Designing a nanobody against an Erwinia XRE-family regulator

Target, an XRE-family transcriptional regulator from Erwinia (possibly a single domain): MKTLLQVYFGKRVALLRKDKHLTQEALAEACDLNRTYLSGLETGKRNPSLSTISKLAKALGIQMKEIFI

Starting nanobody: EVQLVESGGGLVQPGGSLRLSCAASGRTFSVELMGWYRQAPGKGRELVAGILPDDGTTGYADSVKGRFTISRDNAKNTLYLQMNSLRPEDTAVYYCAFSIMSRRGGRIRDYRYWGQGTLVTVSS

The two are predicted to dock like this:
């Protein structure tokens, strides 16, 4: 279950980032994240904290409830 | 818009098997997550099995792992849940849900569509 949800979340982050025409580097900088970490997050290799999820939601212009399953 | 219709629920004895089906129609081409959820009386709705259409990644709740199998028939737009070795604690209304990323009003948003539910009762 954990791997499924991490992959799903990462796919959503990547789609939303690309829709705003942001590079991984630009989004990572906006969220005070390392670009390599964001790349791993988008491919489901990371389990982000609530703080990280909140920063991503803010940078991507979506509400926290739109992120959770 | 997506419409989901579950079927296959019913009354079964402990140790029995059921196969649930979820027929999907409408805009199914951008589905990011397909899942089976259940809600027992007096409890919250929980995800019991999920599949990502893009790569076939599956996940199961610990309570059903090894007993339940999620699968799909892409040609028929149908999601299945094979439930084996059923227990009384599996008694619940089972729902399928599709999560779709869709643009509305210039924004991409996550939408979840639900079926009506199908009742599974496991009892002697």
């Amino acid at each position: 279950m954990k791997t499924l949800l991490q992959v799903y979340f990462g796919k959503r982050v990547a789609l939303l980032r690309k829709d705003k025409h942001l590079t991984q580097e630009a989004l990572a900088e906006a969220c005070d994240l390392n670009r390599t970490y964001l790349s791993g997050l988008e491919t489901g290799k990371r389990n982000p904290s609530l703080s990280t999820i909140s920063k991503l939601a803010k940078a991507l212009g979506i509400q926290m409830k739109e992120i959770f399953i | 818009e997506v419409q989901l219709v579950e079927s296959g629920g019913g009354l079964v004895q402990p140790g029995g098997s059921l196969r649930l089906s979820c027929a999907a129609s409408g805009r199914t081409f951008s589905v990011e997550l397909m899942g089976w959820y259940r809600q027992a009386p007096g409890k919250g709705r929980e995800l019991v099995a999920g599949i990502l259409p893009d790569d076939g990644t599956t996940g199961y709740a610990d309570s059903v792992k090894g007993r339940f199998t999620i699968s799909r028939d892409n040609a028929k737009n149908t999601l299945y849940l094979q439930m084996n070795s059923l227990r009384p604690e599996d008694t619940a209304v089972y729902y399928c849900a599709f999560s779709i990323m869709s643009r509305r009003g210039g924004r991409i948003r996550d939408y979840r569509y639900w079926g009506q539910g199908t009742l599974v009762t496991v009892s002697s």

The site is largely helical. It combines a hydrophobic patch (target Leu4, Val7, Tyr8, Leu15, Leu16 and loop residue Ile69) with the charges of Lys11, Arg12 and Asp19. All three CDR loops of the binder touch it. Numbering is sequential along each chain, not by an antibody scheme. Every structure and binding effect here is computed, not measured, and may be mistaken. Each mutant is built on and compared with the baseline, the best design so far.

1. Binder Thr58 in CDR2 grazes target Leu4. What does T58L do? Prediction: computed binding goes down. The mutant has no reliable docked model, so the cause is unclear.

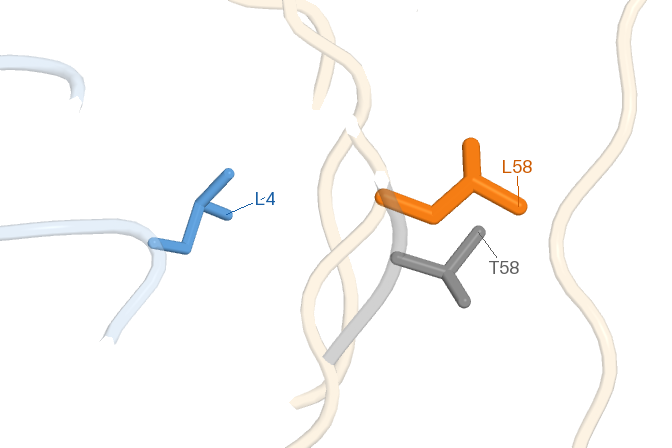
T58L beside target Leu4, with the old side chain gray, the new one orange and target residues blue. Here and below, any dashes link polar atoms that lie close in one sampled model; some don't hold up in repeat predictions, and the text doesn't count them.

2. Binder Met101 in CDR3 lies against target Arg12, Leu15 and Leu16. How does M101L compare? Prediction: the substitution is neutral. Leucine keeps only Leu15, which suggests that a shorter hydrophobic side chain can suffice. Methionine stays.

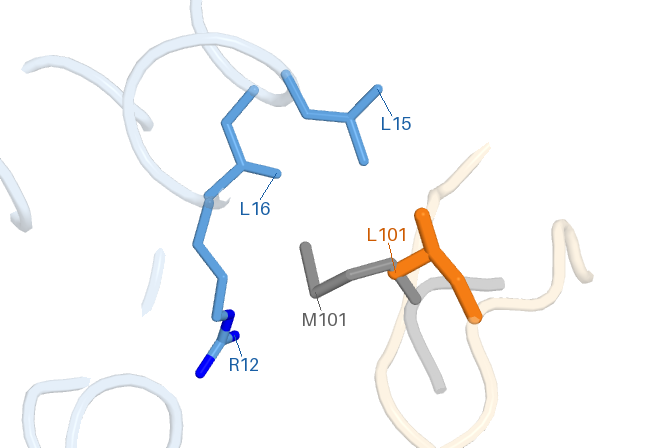
M101L with target Arg12, Leu15 and Leu16.

3. Binder Leu33 in CDR1 contacts target Leu4, Tyr8 and Ile69, Asp55 in CDR2 pairs with target Lys11, and Arg112 in CDR3 rests on target Ile69. What follows from L33F, D55P and R112E together? Prediction: affinity decreases in the model. Phe33 loses Leu4, Pro55 trades the salt bridge for contact with Val7, and Glu112 keeps Ile69. Hydrogen bonds form and break elsewhere. The lost charge pair may matter, but no substitution is tested alone.

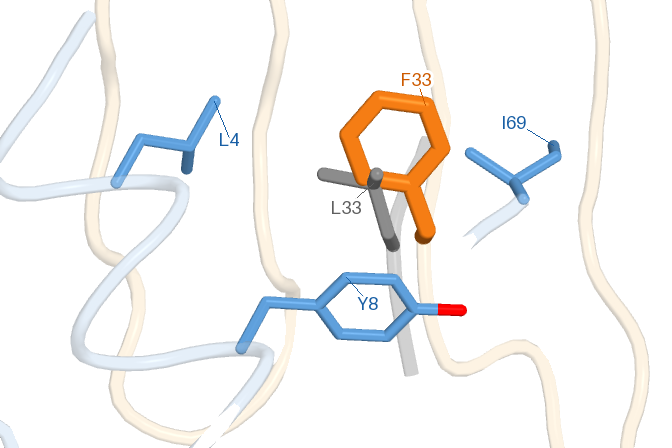
L33F with target Leu4, Tyr8 and Ile69.

4. Binder Asp54 in CDR2 also forms a salt bridge with target Lys11. What is the effect of D54N? Prediction: this mutant is a poorer predicted binder. Asparagine only brushes the lysine. It is similar in size to aspartate, so the missing charge is the likely cause.

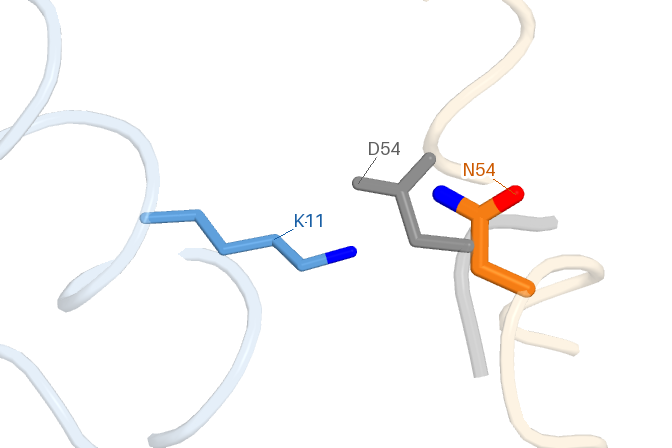
D54N with target Lys11.

5. Binder Thr58 sits at the edge of target Leu4. How does T58I fare? Prediction: computed binding is essentially unchanged. Isoleucine stays peripheral, binder Tyr60 gains a backbone hydrogen bond with target Met1, and binder Leu33 loses Leu4. Branching near the backbone, shared with threonine, may suit this position. The baseline stands.

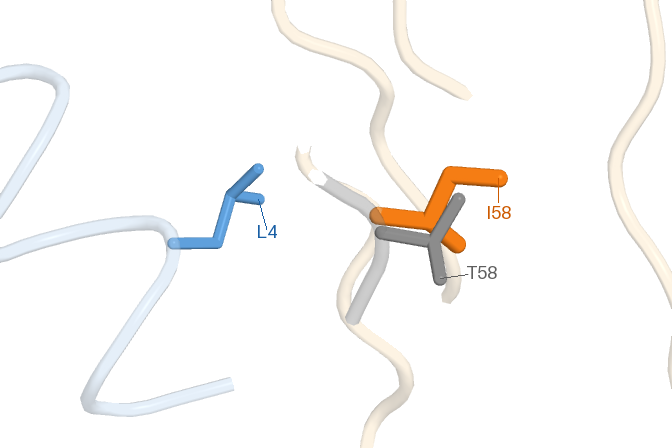
T58I with target Leu4.

6. Binder Asp110 in CDR3 hydrogen-bonds to target Tyr8 and forms a salt bridge with target Arg12. What happens with D110A? Prediction: computed binding goes up, and this mutant becomes the baseline. Ala110 nestles against target Glu66 and Ile69, its backbone hydrogen-bonding to Glu66. Binder Glu32 takes over the Arg12 salt bridge, while binder Leu33 loses Leu4 and Ile69. A small, uncharged residue probably lets the loop approach the acidic Glu66.

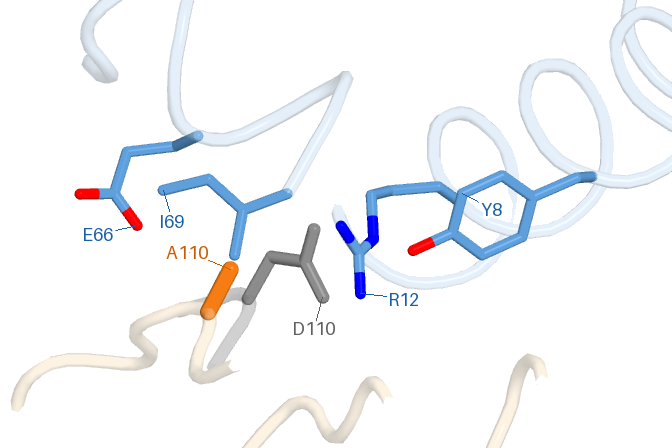
D110A with target Tyr8, Arg12, Glu66 and Ile69.

7. In the binder's CDR3, Met101 covers target Arg12, Leu15 and Leu16, Ile108 skims Leu15, Leu16 and Asp19, and Tyr111 grazes Ile69. What do M101Q, I108H and Y111W do together? Prediction: the combination is expected to be deleterious. His108 hydrogen-bonds to Asp19 and binder Arg107 pairs with Glu66, but Gln101 makes only faint contact, Trp111 stays marginal, and Ala110 loses Glu66. Polar side chains may suit the target's leucines poorly, though the effects cannot be separated.

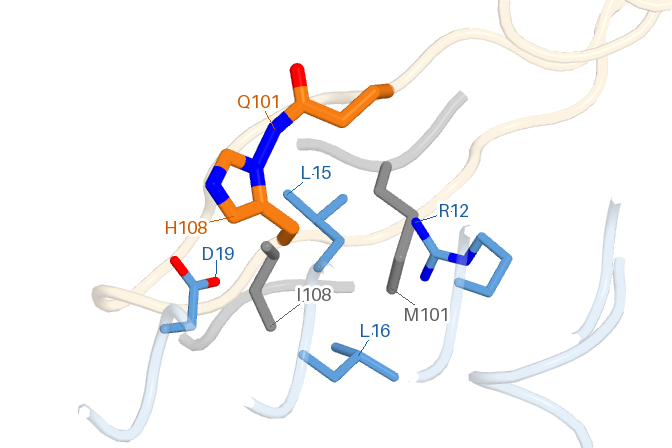
I108H and M101Q with target Arg12, Leu15, Leu16 and Asp19.

8. Binder Gly50 in CDR2 lies just within reach of target Leu4. What does G50H bring? Prediction: computed binding goes down sharply, and no dependable complex emerges. There is probably no room for a ring where glycine has only a hydrogen.

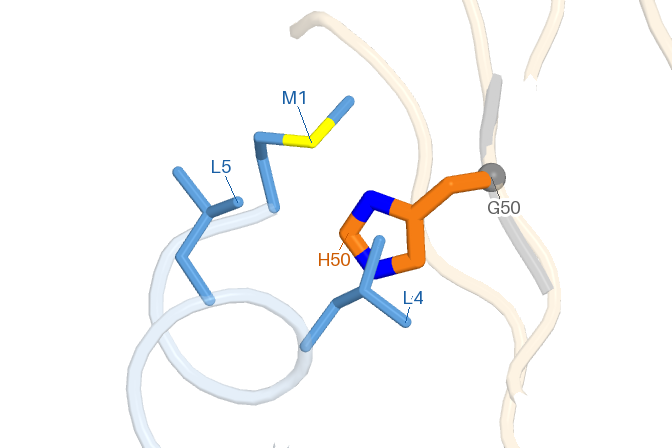
G50H overlaid on the baseline's pose, with target Met1, Leu4 and Leu5.

9. Binder Ser99 in CDR3 lightly contacts target Tyr8 and Ile69. How does S99P compare? Prediction: this is a much poorer predicted binder. Proline presses more closely on both residues, so the contacts do not explain the drop. Its rigid ring may distort the base of the loop.

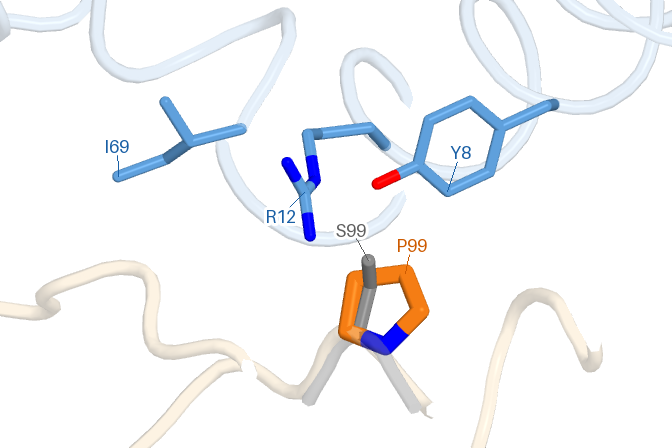
S99P with target Tyr8, Arg12 and Ile69.

10. Binder Arg107 in CDR3 brushes target Gly61 and Ile62. What comes of R107L? Prediction: modelled affinity holds about level. Leucine finds no lasting contact, suggesting that this position contributes little. Arginine is retained.

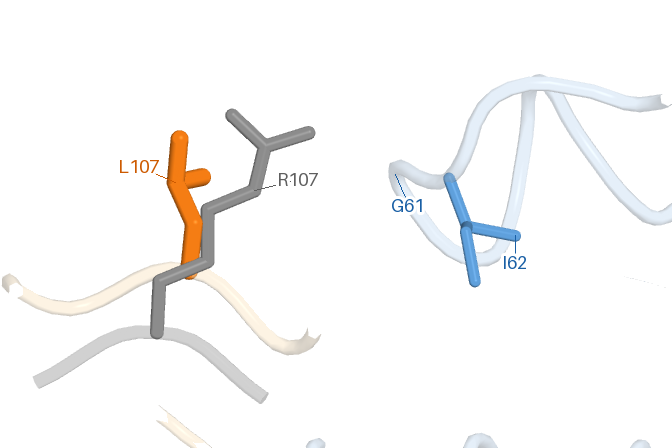
R107L with target Gly61 and Ile62.

11. Binder Leu33 now leans on target Tyr8 alone. What does its isomer do in L33I? Prediction: computed binding goes down. Isoleucine adds Leu4 and Ile69, but binder Met101 loses Leu16 and Ala110 loses Glu66. The altered branching may shift the fit at CDR3's expense.

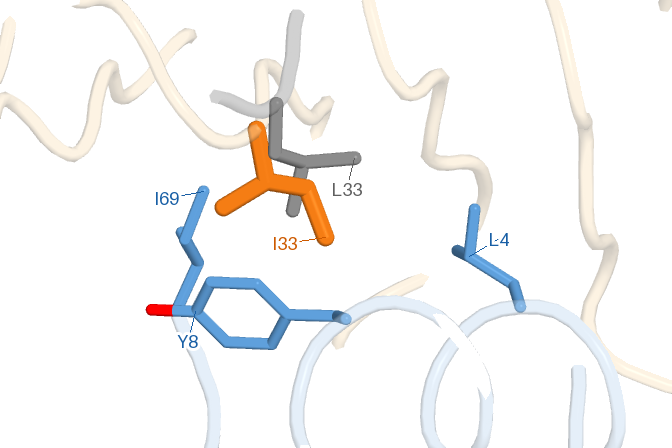
L33I with target Leu4, Tyr8 and Ile69.

12. Binder Thr58 grazes target Leu4, Ile108 skims Leu15, Leu16 and Asp19, and Ala110 meets Glu66 and Ile69. What results from T58L, I108K and A110F? Prediction: the set is deleterious to computed binding. Leu58 remains peripheral and Lys108 contacts only Asp19. Phe110 leaves Glu66 and spreads over Arg12, Leu15, Leu16 and Ile69, while binder Met101 loses Arg12 and Leu15. The ring may crowd out the methionine, but T58L is already unfavorable alone.

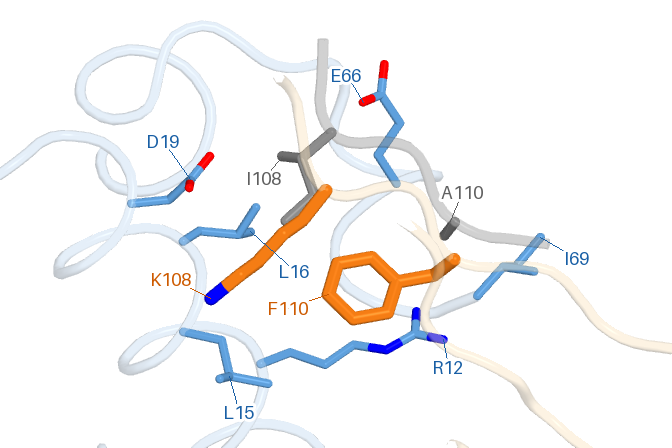
A110F and I108K with target Arg12, Leu15, Leu16, Asp19, Glu66 and Ile69.

13. Binder Leu52 in CDR2 sits among target Leu4, Val7, Tyr8 and Lys11. How does L52Y fare? Prediction: modelled affinity decreases steeply. The mutant cannot be placed on the target with confidence. Tyrosine is probably too large for this snug spot.

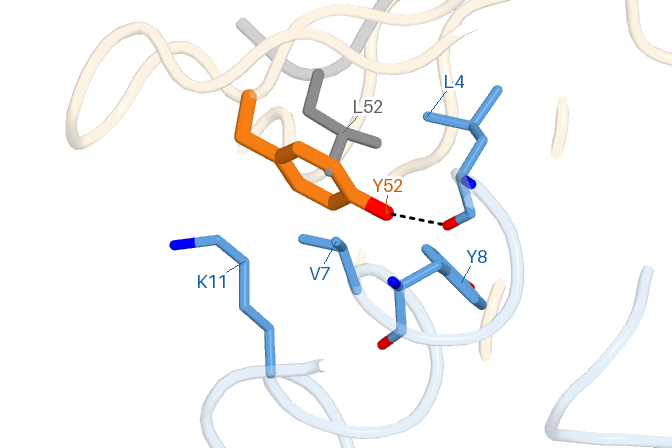
L52Y with target Leu4, Val7, Tyr8 and Lys11.

14. Binder Glu32 in CDR1 rests on target Tyr8 and pairs with target Arg12. What does E32D change? Prediction: this mutant is a better predicted binder and becomes the baseline. Aspartate keeps both interactions, so contacts alone do not explain the gain. A shorter side chain may give up less freedom in forming the same salt bridge.

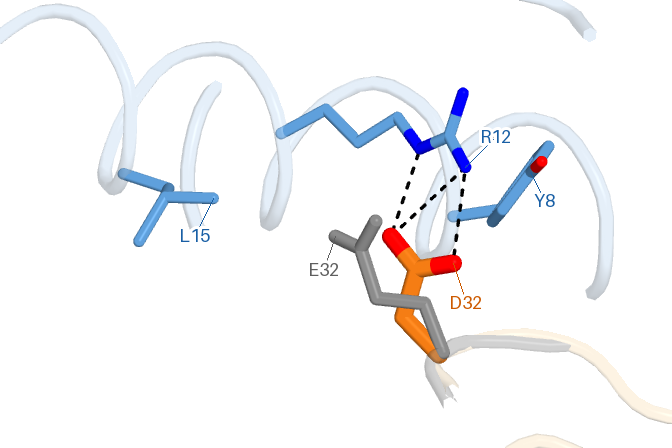
E32D with target Tyr8, Arg12 and Leu15.

15. Binder Ser99 lies at the fringe of target Tyr8, Arg12 and Ile69. What is the effect of S99T? Prediction: the substitution is predicted to be strongly deleterious. Threonine grazes only Tyr8. Binder Asp32 loses its salt bridge, Met101 loses Leu16, and Ala110 loses Ile69. Taken with the proline mutant, this suggests that the position tolerates little extra bulk near the backbone.

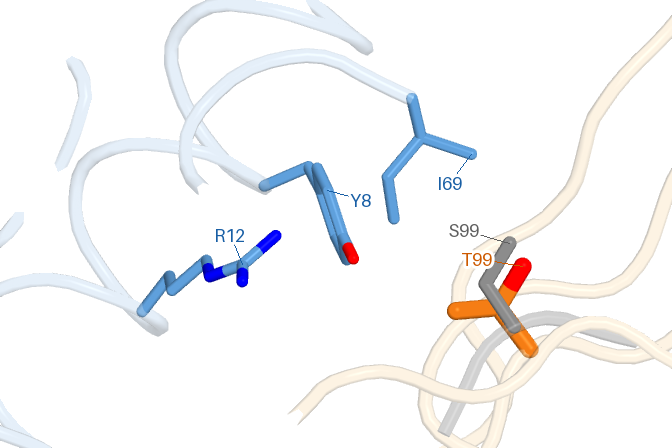
S99T with target Tyr8, Arg12 and Ile69.

16. Binder Phe29 in CDR1 has no stable target contact, Thr57 in CDR2 lies against target Leu4, and Ile100 in CDR3 brushes target Arg12. What do F29S, T57V and I100L do together? Prediction: the combination is predicted to be beneficial, and all three are carried forward. Their contacts are unchanged. Valine replaces a hydroxyl with a methyl, which may suit Leu4, but no single substitution can take the credit.

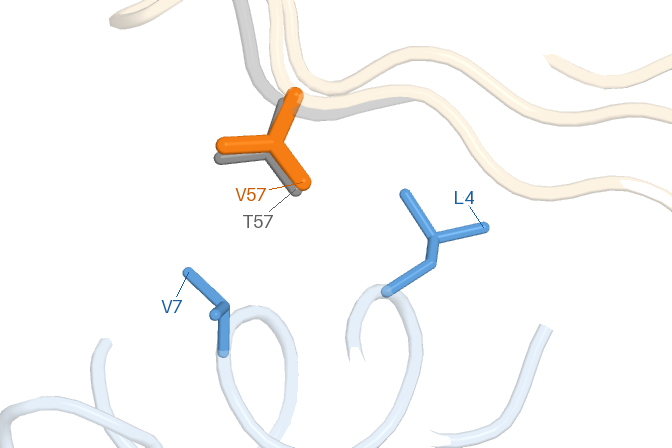
T57V with target Leu4 and Val7.

17. Binder Ile108 now contacts target Leu16 and Asp19. How does I108M compare? Prediction: the substitution is computed to be neutral. Methionine also reaches Leu15, yet either hydrophobic side chain seems adequate. Isoleucine stays.

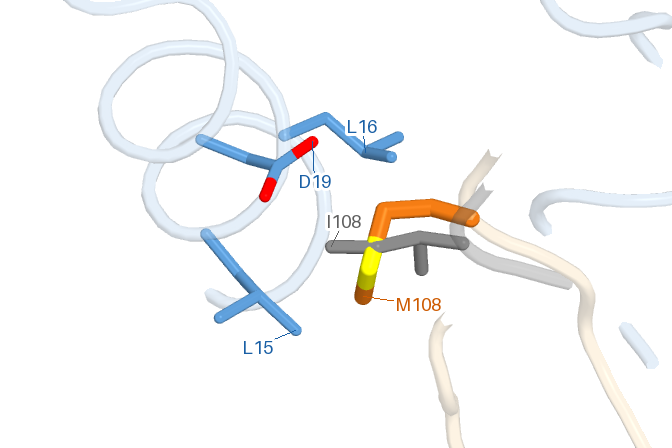
I108M with target Leu15, Leu16 and Asp19.

The best design is mutant 16, which carries F29S, E32D, T57V, I100L and D110A. It is a far better predicted binder than the start, and its interface is modelled with confidence.

Final sequence: EVQLVESGGGLVQPGGSLRLSCAASGRTSSVDLMGWYRQAPGKGRELVAGILPDDGVTGYADSVKGRFTISRDNAKNTLYLQMNSLRPEDTAVYYCAFSLMSRRGGRIRAYRYWGQGTLVTVSS

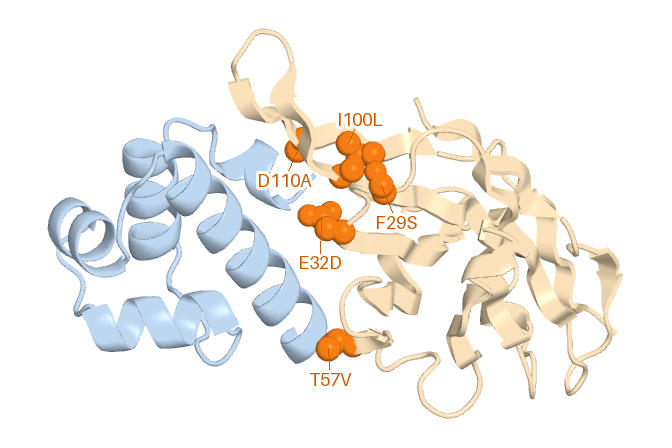
The final complex, with the target pale blue, the binder pale orange and side chains that differ from the start as orange spheres.

The predictions favor acidic binder residues facing the target's basic ones: Asp54 and Asp55 at Lys11, and Asp32 at Arg12. Binder Arg103, never varied, pairs with target Asp19. Around target Leu4 and Tyr8, the models favor medium-sized aliphatic side chains, namely binder Leu33, Leu52 and Val57. Target Leu15 and Leu16 take hydrophobic partners at binder positions 101 and 108, with some freedom of shape. Binder Ala110 fits against target Glu66 and Ile69, with binder Arg112 also resting on Ile69.

The predictions argue against enlarging binder Gly50, Leu52 or Ser99, rebranching Leu33, placing leucine at 58, neutralizing Asp54, or restoring aspartate at 110. Extra contacts at one position do not ensure higher computed affinity, especially when neighboring residues lose theirs.